Binder mutations at the surface of a lipoprotein

The surface this binder covers on its target, a lipoprotein, takes in several strands, the neighbouring loops and some helix. The binder is a 94-residue minibinder.

Target sequence: MFQRKPVLAALVAIAALAGCRGEGELVVDQGVGITSVLSSCPAVGIPDYTGDVTLFSGGGKTAADLDVTAAMTNLRATCDDSGDKVYTTATFDVVARRADARGSRTVTIPYFVTVVRAGSAVVSKRVGEITLDFAEGEERASASGQAASYVDRAASSLPQDIRERITRRRRPGDPEAALDPLADPEVKAAIARTRFEMLIGFQLSEDQLAYNATR

Starting binder sequence: MRLPIDLDDDEDALLLLFIYDEDGDQFIVRVRLTRDGDRFRLTFEFDDEEFEVEVRAPDGFDADALDELRRAVEDELRRHGRRNPVVIFARVRR

Each round mutates the binder's running best and compares the variant with it. Every structure and every change in binding is a computational prediction, unconfirmed by measurement.

Problem: Binder Tyr20 hydrogen-bonds to the backbone of target Leu204 and Ser205 and lies against Ser205, Glu206 and Leu209. Binder Ile88 rests on target Leu209 and Ala210. Is binding impaired by Y20H with I88R?

Solution: Yes, predicted binding is severely impaired. The binder shifts, with His20 touching only target Glu206 and Arg88 only target Leu209. Lost hydrogen bonds and a charge on a nonpolar patch may both contribute.

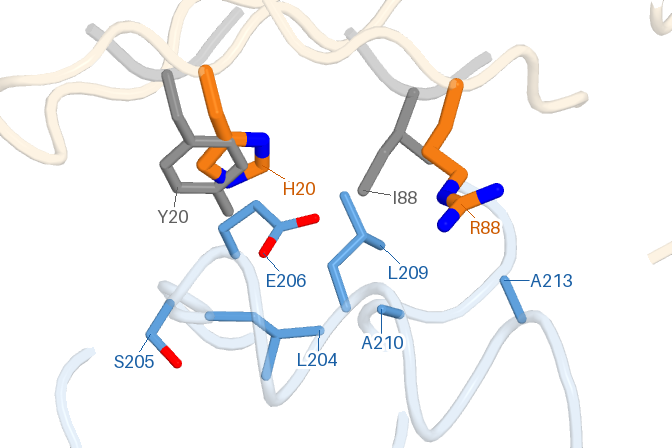
Y20H and I88R near target Leu204, Glu206 and Leu209, with old side chains gray, new ones orange and target residues blue. Throughout, dashed lines are the polar contacts of just the one model drawn; some don't hold up in repeat predictions, and the text doesn't count them.

Problem: Binder Asp10, in a loop, has no lasting target contact, while Phe18 on strand 1 meets target Pro47, Thr50 and Leu209. D10Y with F18V would impair recognition of the target. True?

Solution: True, modelled recognition is impaired. Tyr10 finds no partner, and Val18 reaches only target Leu209. Losing the broad ring at position 18 is the likelier cause, though neither mutation is tested alone.

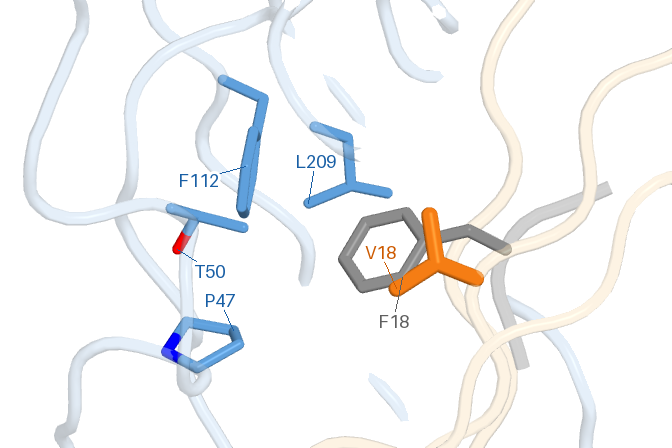
F18V beside target Pro47, Thr50, Phe112 and Leu209.

Problem: On strand 1, binder Leu16 touches target Pro47 and Leu199, sharing the proline with binder Phe18. Judge the variant with L16M and F18S: does binding drop?

Solution: Yes, it is predicted to drop sharply, and the binder cannot be placed reliably. A small, polar serine probably cannot replace the ring, but the methionine's share is unknown.

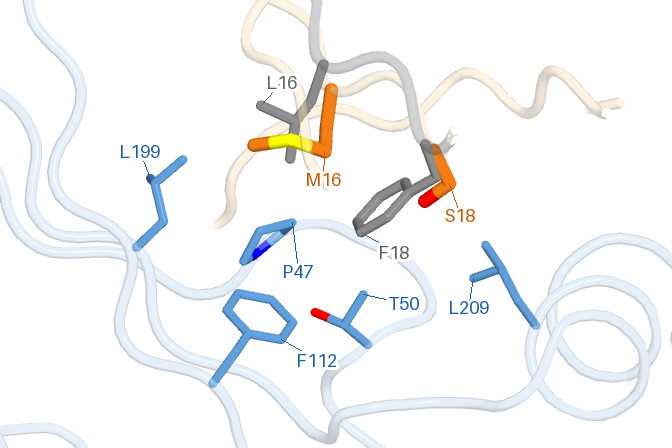
L16M and F18S with target Pro47, Thr50, Leu199 and Leu209.

Problem: Binder Ile28 on strand 2 leans on target Phe112, and binder Val92 on strand 5 on target Leu199. Is binding impaired by I28S with V92Y?

Solution: Yes, greatly, by the prediction. No dependable arrangement of the complex emerges. Serine may give up nonpolar contact, tyrosine may be too bulky, or both.

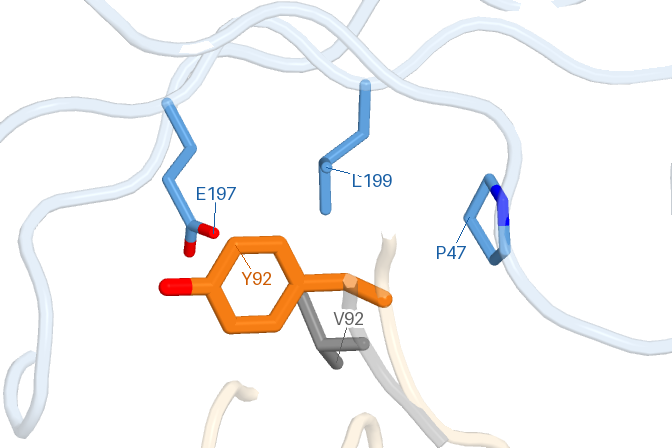
V92Y laid onto the earlier design's pose, near target Pro47, Glu197 and Leu199.

Problem: Binder Tyr20, on strand 1, bonds to the target backbone just ahead of the helix bearing Glu206 and Leu209. Y20I would impair recognition. True?

Solution: True, computed recognition is far poorer, and the binder's placement becomes uncertain. Isoleucine has neither ring nor hydroxyl, which suggests that this site needs more than a hydrophobic side chain.

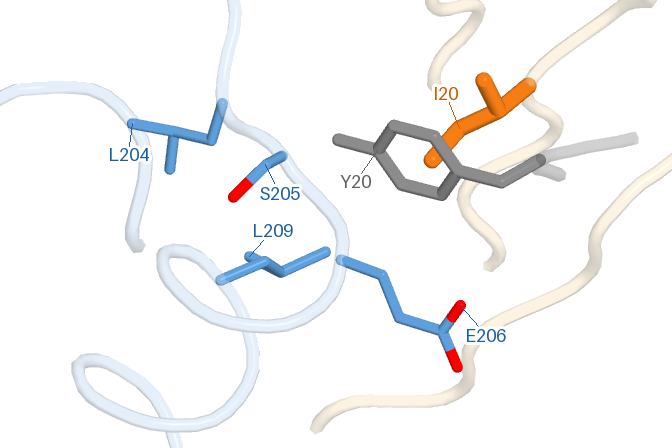
Y20I with target Leu204, Ser205, Glu206 and Leu209.

Problem: Binder Leu16 sits within strand 1, against target Pro47 and Leu199. Judge the L16P variant: does binding drop?

Solution: Yes, predicted binding falls steeply, with no trustworthy fit to the target. Proline lacks a backbone amide hydrogen and restricts the chain, so it probably distorts the strand that also carries binder Phe18 and Tyr20.

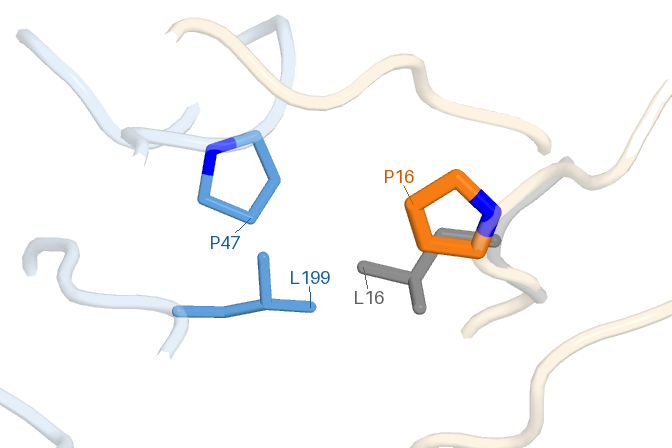
L16P laid onto the earlier design's pose, beside target Pro47 and Leu199.

Problem: Binder Arg32, on strand 2, only grazes target Gly119 and Ala192. Is binding impaired by R32L?

Solution: Yes, it is predicted to be impaired. Leu32 holds no lasting contact, and the binder shifts, gaining some contacts while its Leu16 leaves target Leu199 and its Ala90 leaves target Asp48. The arginine's faint contacts do not explain the result.

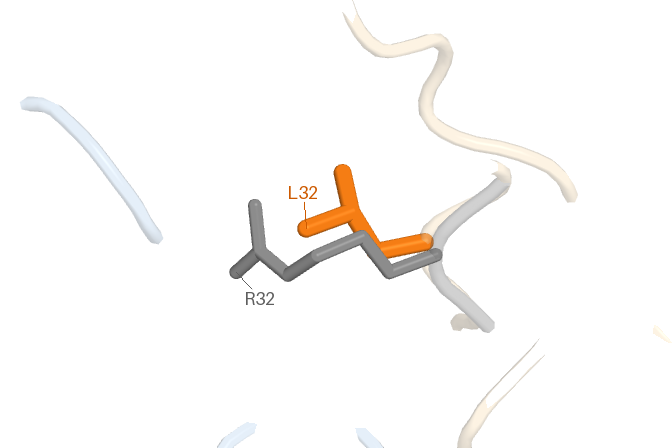
R32L with the old binder laid onto the new pose and no target residue close enough to draw.

Problem: Binder Val31 on strand 2 has no regular target partner, and Val86 on strand 5 touches target Glu206. V31G with V86R would impair recognition. True?

Solution: Not true; recognition is predicted to improve, and both mutations enter the running best. Arg86 still lies against target Glu206 and adds a salt bridge to it, while Gly31 makes no steady contact. Binder Arg93 also pairs with target Asp48. Matching these acidic residues plausibly helps, though the glycine's part cannot be separated.

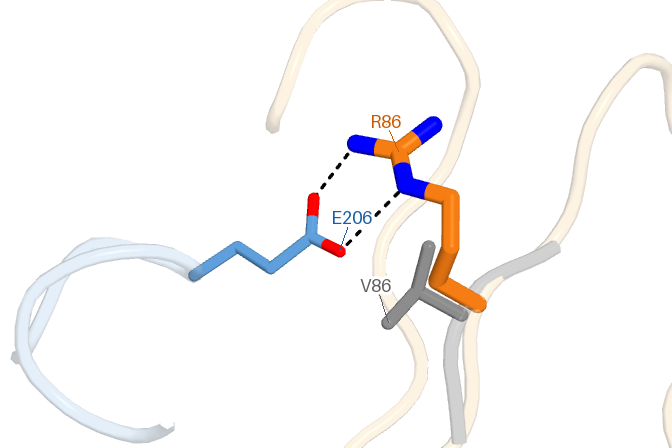
V86R beside target Glu206.

Problem: Binder Arg30, on strand 2, touches target Ser120 and forms a salt bridge with target Glu197. Judge the R30A variant: does binding drop?

Solution: No, predicted binding climbs, and R30A is carried forward. Ala30 nestles against target Val116 and Ser120. The binder shifts, trading a few contacts for others, including its Leu14 on target Gly119 and its Val92 on target Leu26. A short side chain may let the strand settle better, outweighing the lost salt bridge.

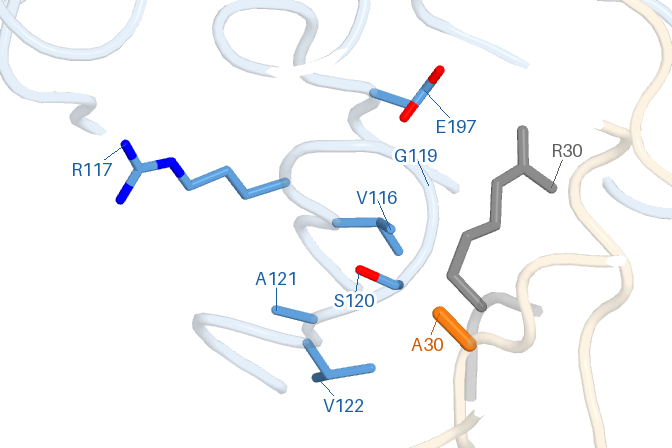
R30A among target Val116, Gly119, Ser120 and Glu197.

Problem: Binder Tyr20 still bonds to the backbone of target Leu204. Binder Arg93, in a loop, has a backbone hydrogen bond with target Gly24 and a salt bridge with Glu25. Is binding impaired by Y20G with R93H?

Solution: Yes, modelled binding is impaired. The binder moves, Gly20 hardly reaches target Glu206, and the His93 backbone pairs with target Ile46. Removing the tyrosine probably hurts, and the lost salt bridge may too.

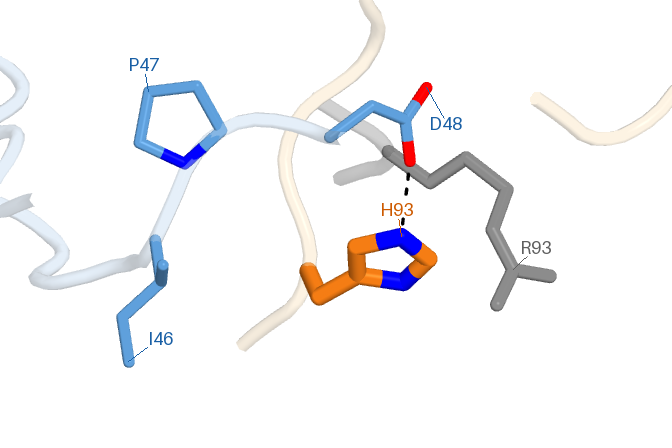
R93H near target Ile46, Pro47 and Asp48, with the old binder laid onto the new pose.

Problem: Binder Met1 rests on target Tyr49 and bonds to it through its backbone. Binder Val92 meets target Leu26, Pro47 and Leu199. M1W with V92K would impair recognition. True?

Solution: True, and the predicted loss is large. In a shifted complex, Trp1 lies on target Ala213 and Thr214, and Lys92 on target Glu197 and Leu199. Binder Arg94 loses its salt bridge to that glutamate. Lysine likely suits the valine's nonpolar site poorly, but the tryptophan may share the blame.

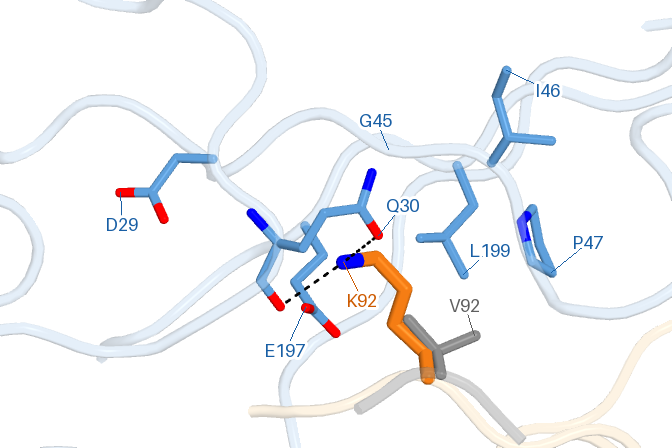
V92K near target Ile46, Pro47, Glu197 and Leu199.

Problem: Binder Arg2, in the opening loop, has no persistent contact with the target. Judge the R2P variant: does binding drop?

Solution: No, predicted binding holds about steady, and the mutation is not kept. Pro2 just brushes target Asp48. A loose chain end presumably accepts proline more readily than a strand does.

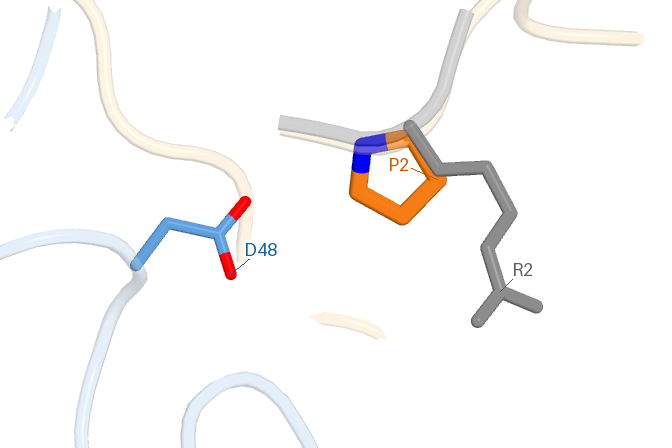
R2P beside target Asp48.

Problem: Binder Met1 lies on target Tyr49, while binder Phe27 on strand 2 has no stable target contact. Is binding impaired by M1F with F27Q?

Solution: No, it is roughly preserved in the prediction, and the running best stands. Phe1 keeps both the packing and the backbone hydrogen bond with target Tyr49, and Gln27 remains unengaged. The ring appears to do the methionine's job.

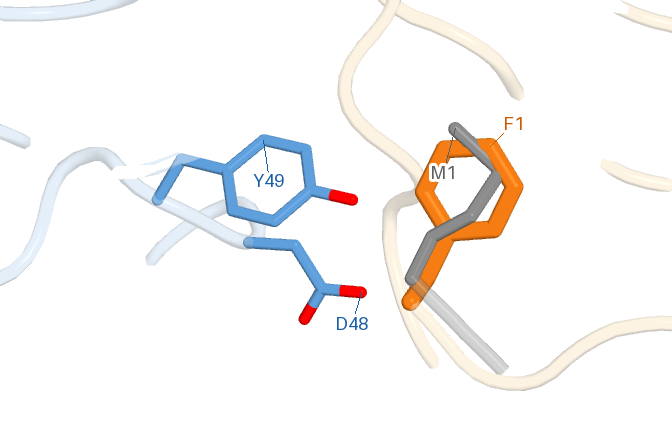
M1F with target Asp48 and Tyr49.

Problem: Binder Arg32 skims the target from Ala118 to Ser120, and binder Arg91 on strand 5 bonds through its backbone to target Asp48. R32Y with R91H would impair recognition. True?

Solution: True, recognition is expected to suffer. Tyr32 gains hydrogen bonds to the backbone of target Arg117, Gly119 and Ser120, but His91 scarcely meets target Pro47 and Asp48. Binder Leu14, Ala30 and Val92 also lose contacts, and these losses may together outweigh the new bonds.

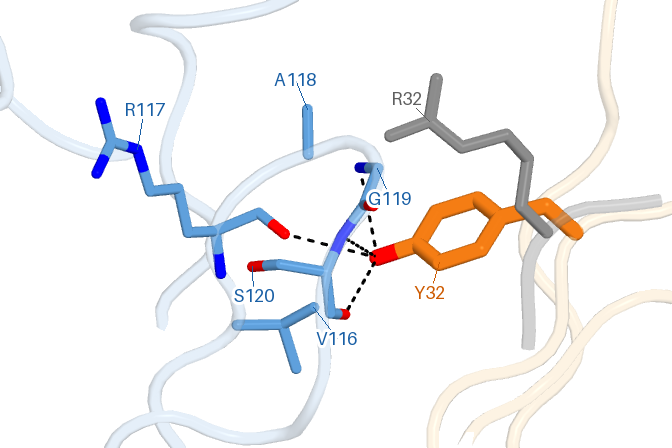
R32Y along target Arg117, Ala118, Gly119 and Ser120.

Problem: Binder Phe18 now touches target Thr50, Phe112 and Leu209, and binder Ile88 covers target Leu209 and Ala210. Judge the variant with F18T and I88L: does binding drop?

Solution: Yes, computed binding drops heavily, leaving no reliable placement. Threonine is probably too small and polar to replace the ring, though reshaping the side chain at position 88 could matter as well.

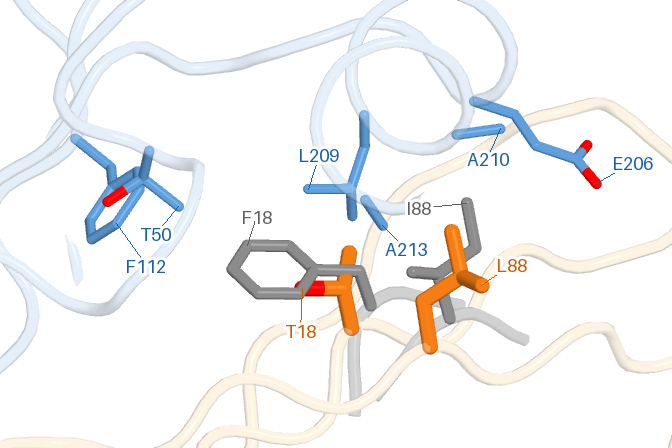
F18T and I88L near target Thr50, Phe112, Leu209 and Ala210.

Problem: Binder Leu16 contacts target Pro47 and Leu199, and binder Val29 on strand 2 lightly touches target Val122. Is binding impaired by L16V with V29A?

Solution: Not at all; predicted binding is enhanced, and both mutations are kept. Val16 touches only target Pro47, and Ala29 still just grazes target Val122. New backbone hydrogen bonds join binder Gly31 to target Gly119 and binder Glu45 to target Ser120. The smaller side chains may permit this pairing, apparently offsetting the approach of binder Arg32 to the like-charged target Arg195.

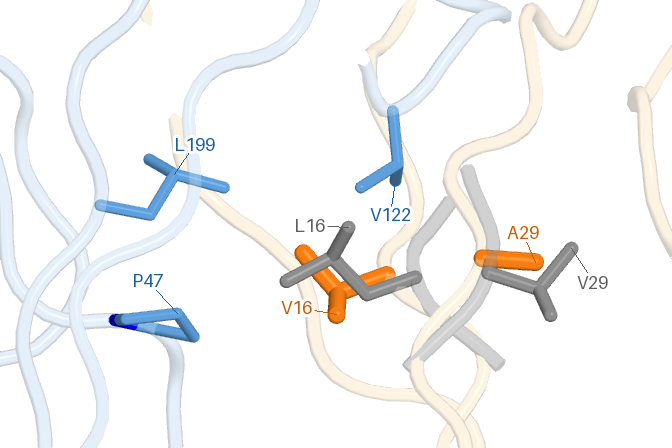
L16V and V29A with target Pro47, Val122 and Leu199.

Problem: The backbone of binder Met1 bonds to target Tyr49, and binder Phe18 sits among target Thr50, Phe112 and Leu209. M1H with F18H would impair recognition. True?

Solution: True, modelled recognition weakens. His1 has no steady partner, and His18 keeps target Phe112 and Leu209 but loses Thr50. A smaller, more polar ring likely fits this patch less well, although either mutation could contribute.

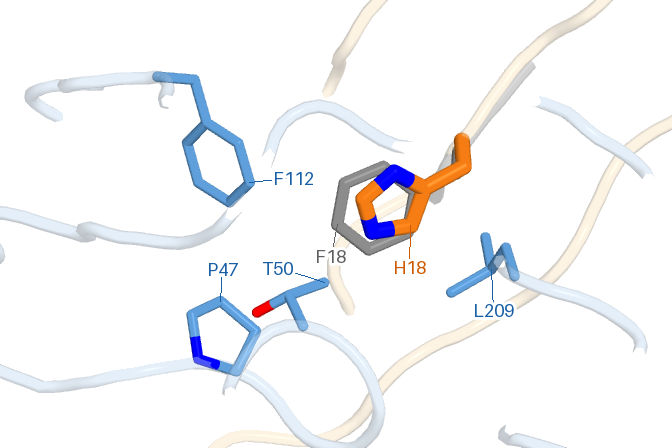
F18H among target Pro47, Thr50, Phe112 and Leu209.

Problem: In the running best, the binder's loop residue Asp10 lies against target Lys188 and forms a salt bridge with it. Judge the D10W variant: does binding drop?

Solution: Yes, it is predicted to drop. Trp10 makes no lasting contact, and the salt bridge from binder Asp12 to target Arg195 also disappears. Negative charge probably helps hold this loop near the target's basic residues.

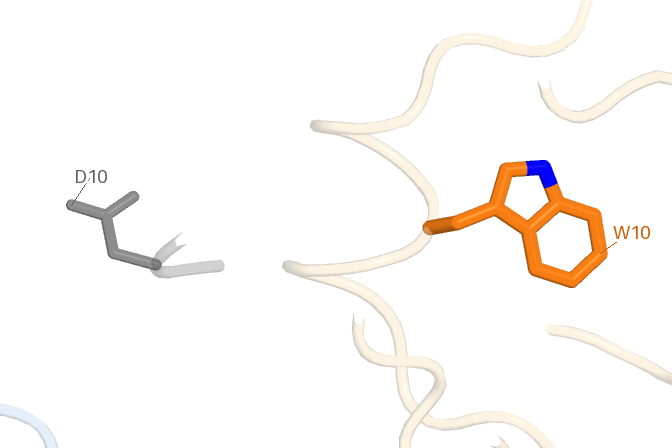
D10W with the old binder laid onto the new pose and no target residue near enough to show.

The overall best design carries L16V, V29A, R30A, V31G and V86R. Its predicted binding is far better than that of the start, and its interface is modelled with confidence.

Final binder sequence: MRLPIDLDDDEDALLVLFIYDEDGDQFIAAGRLTRDGDRFRLTFEFDDEEFEVEVRAPDGFDADALDELRRAVEDELRRHGRRNPRVIFARVRR

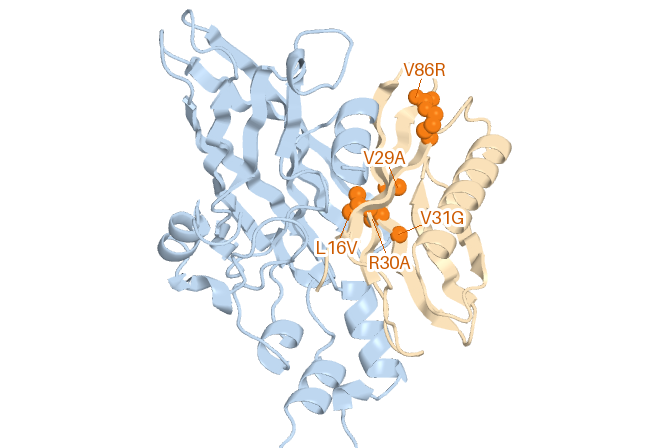
The whole final complex, with the target pale blue, the binder pale orange and side chains that differ from the start as orange spheres.

What does this target want from a binder? The predictions favor a nonpolar core built around aromatic side chains: binder Phe18 against target Thr50, Phe112 and Leu209, and binder Tyr20 lying on the neighbouring helix while bonding to the backbone of target Leu204. Every variant that replaces either fares worse, though only Tyr20 is tested alone. Around them, the best design keeps branched hydrophobic residues at binder positions 16, 28, 88 and 92.

Along binder strand 2, the predictions favor small residues at positions 29 to 31, where the backbone can approach target Gly119 and Ser120; the evidence is clearest for Ala30. At the rim they favor complementary charge, with binder Asp10 and Asp12 facing target Lys188 and Arg195, and binder Arg86 facing target Glu206. They also favor retaining binder Arg32 and the backbone bonds from binder Arg91 to target Asp48. They argue against proline within strand 1, against small, polar or charged replacements in the core, and against judging a mutation by a single bond gained or lost.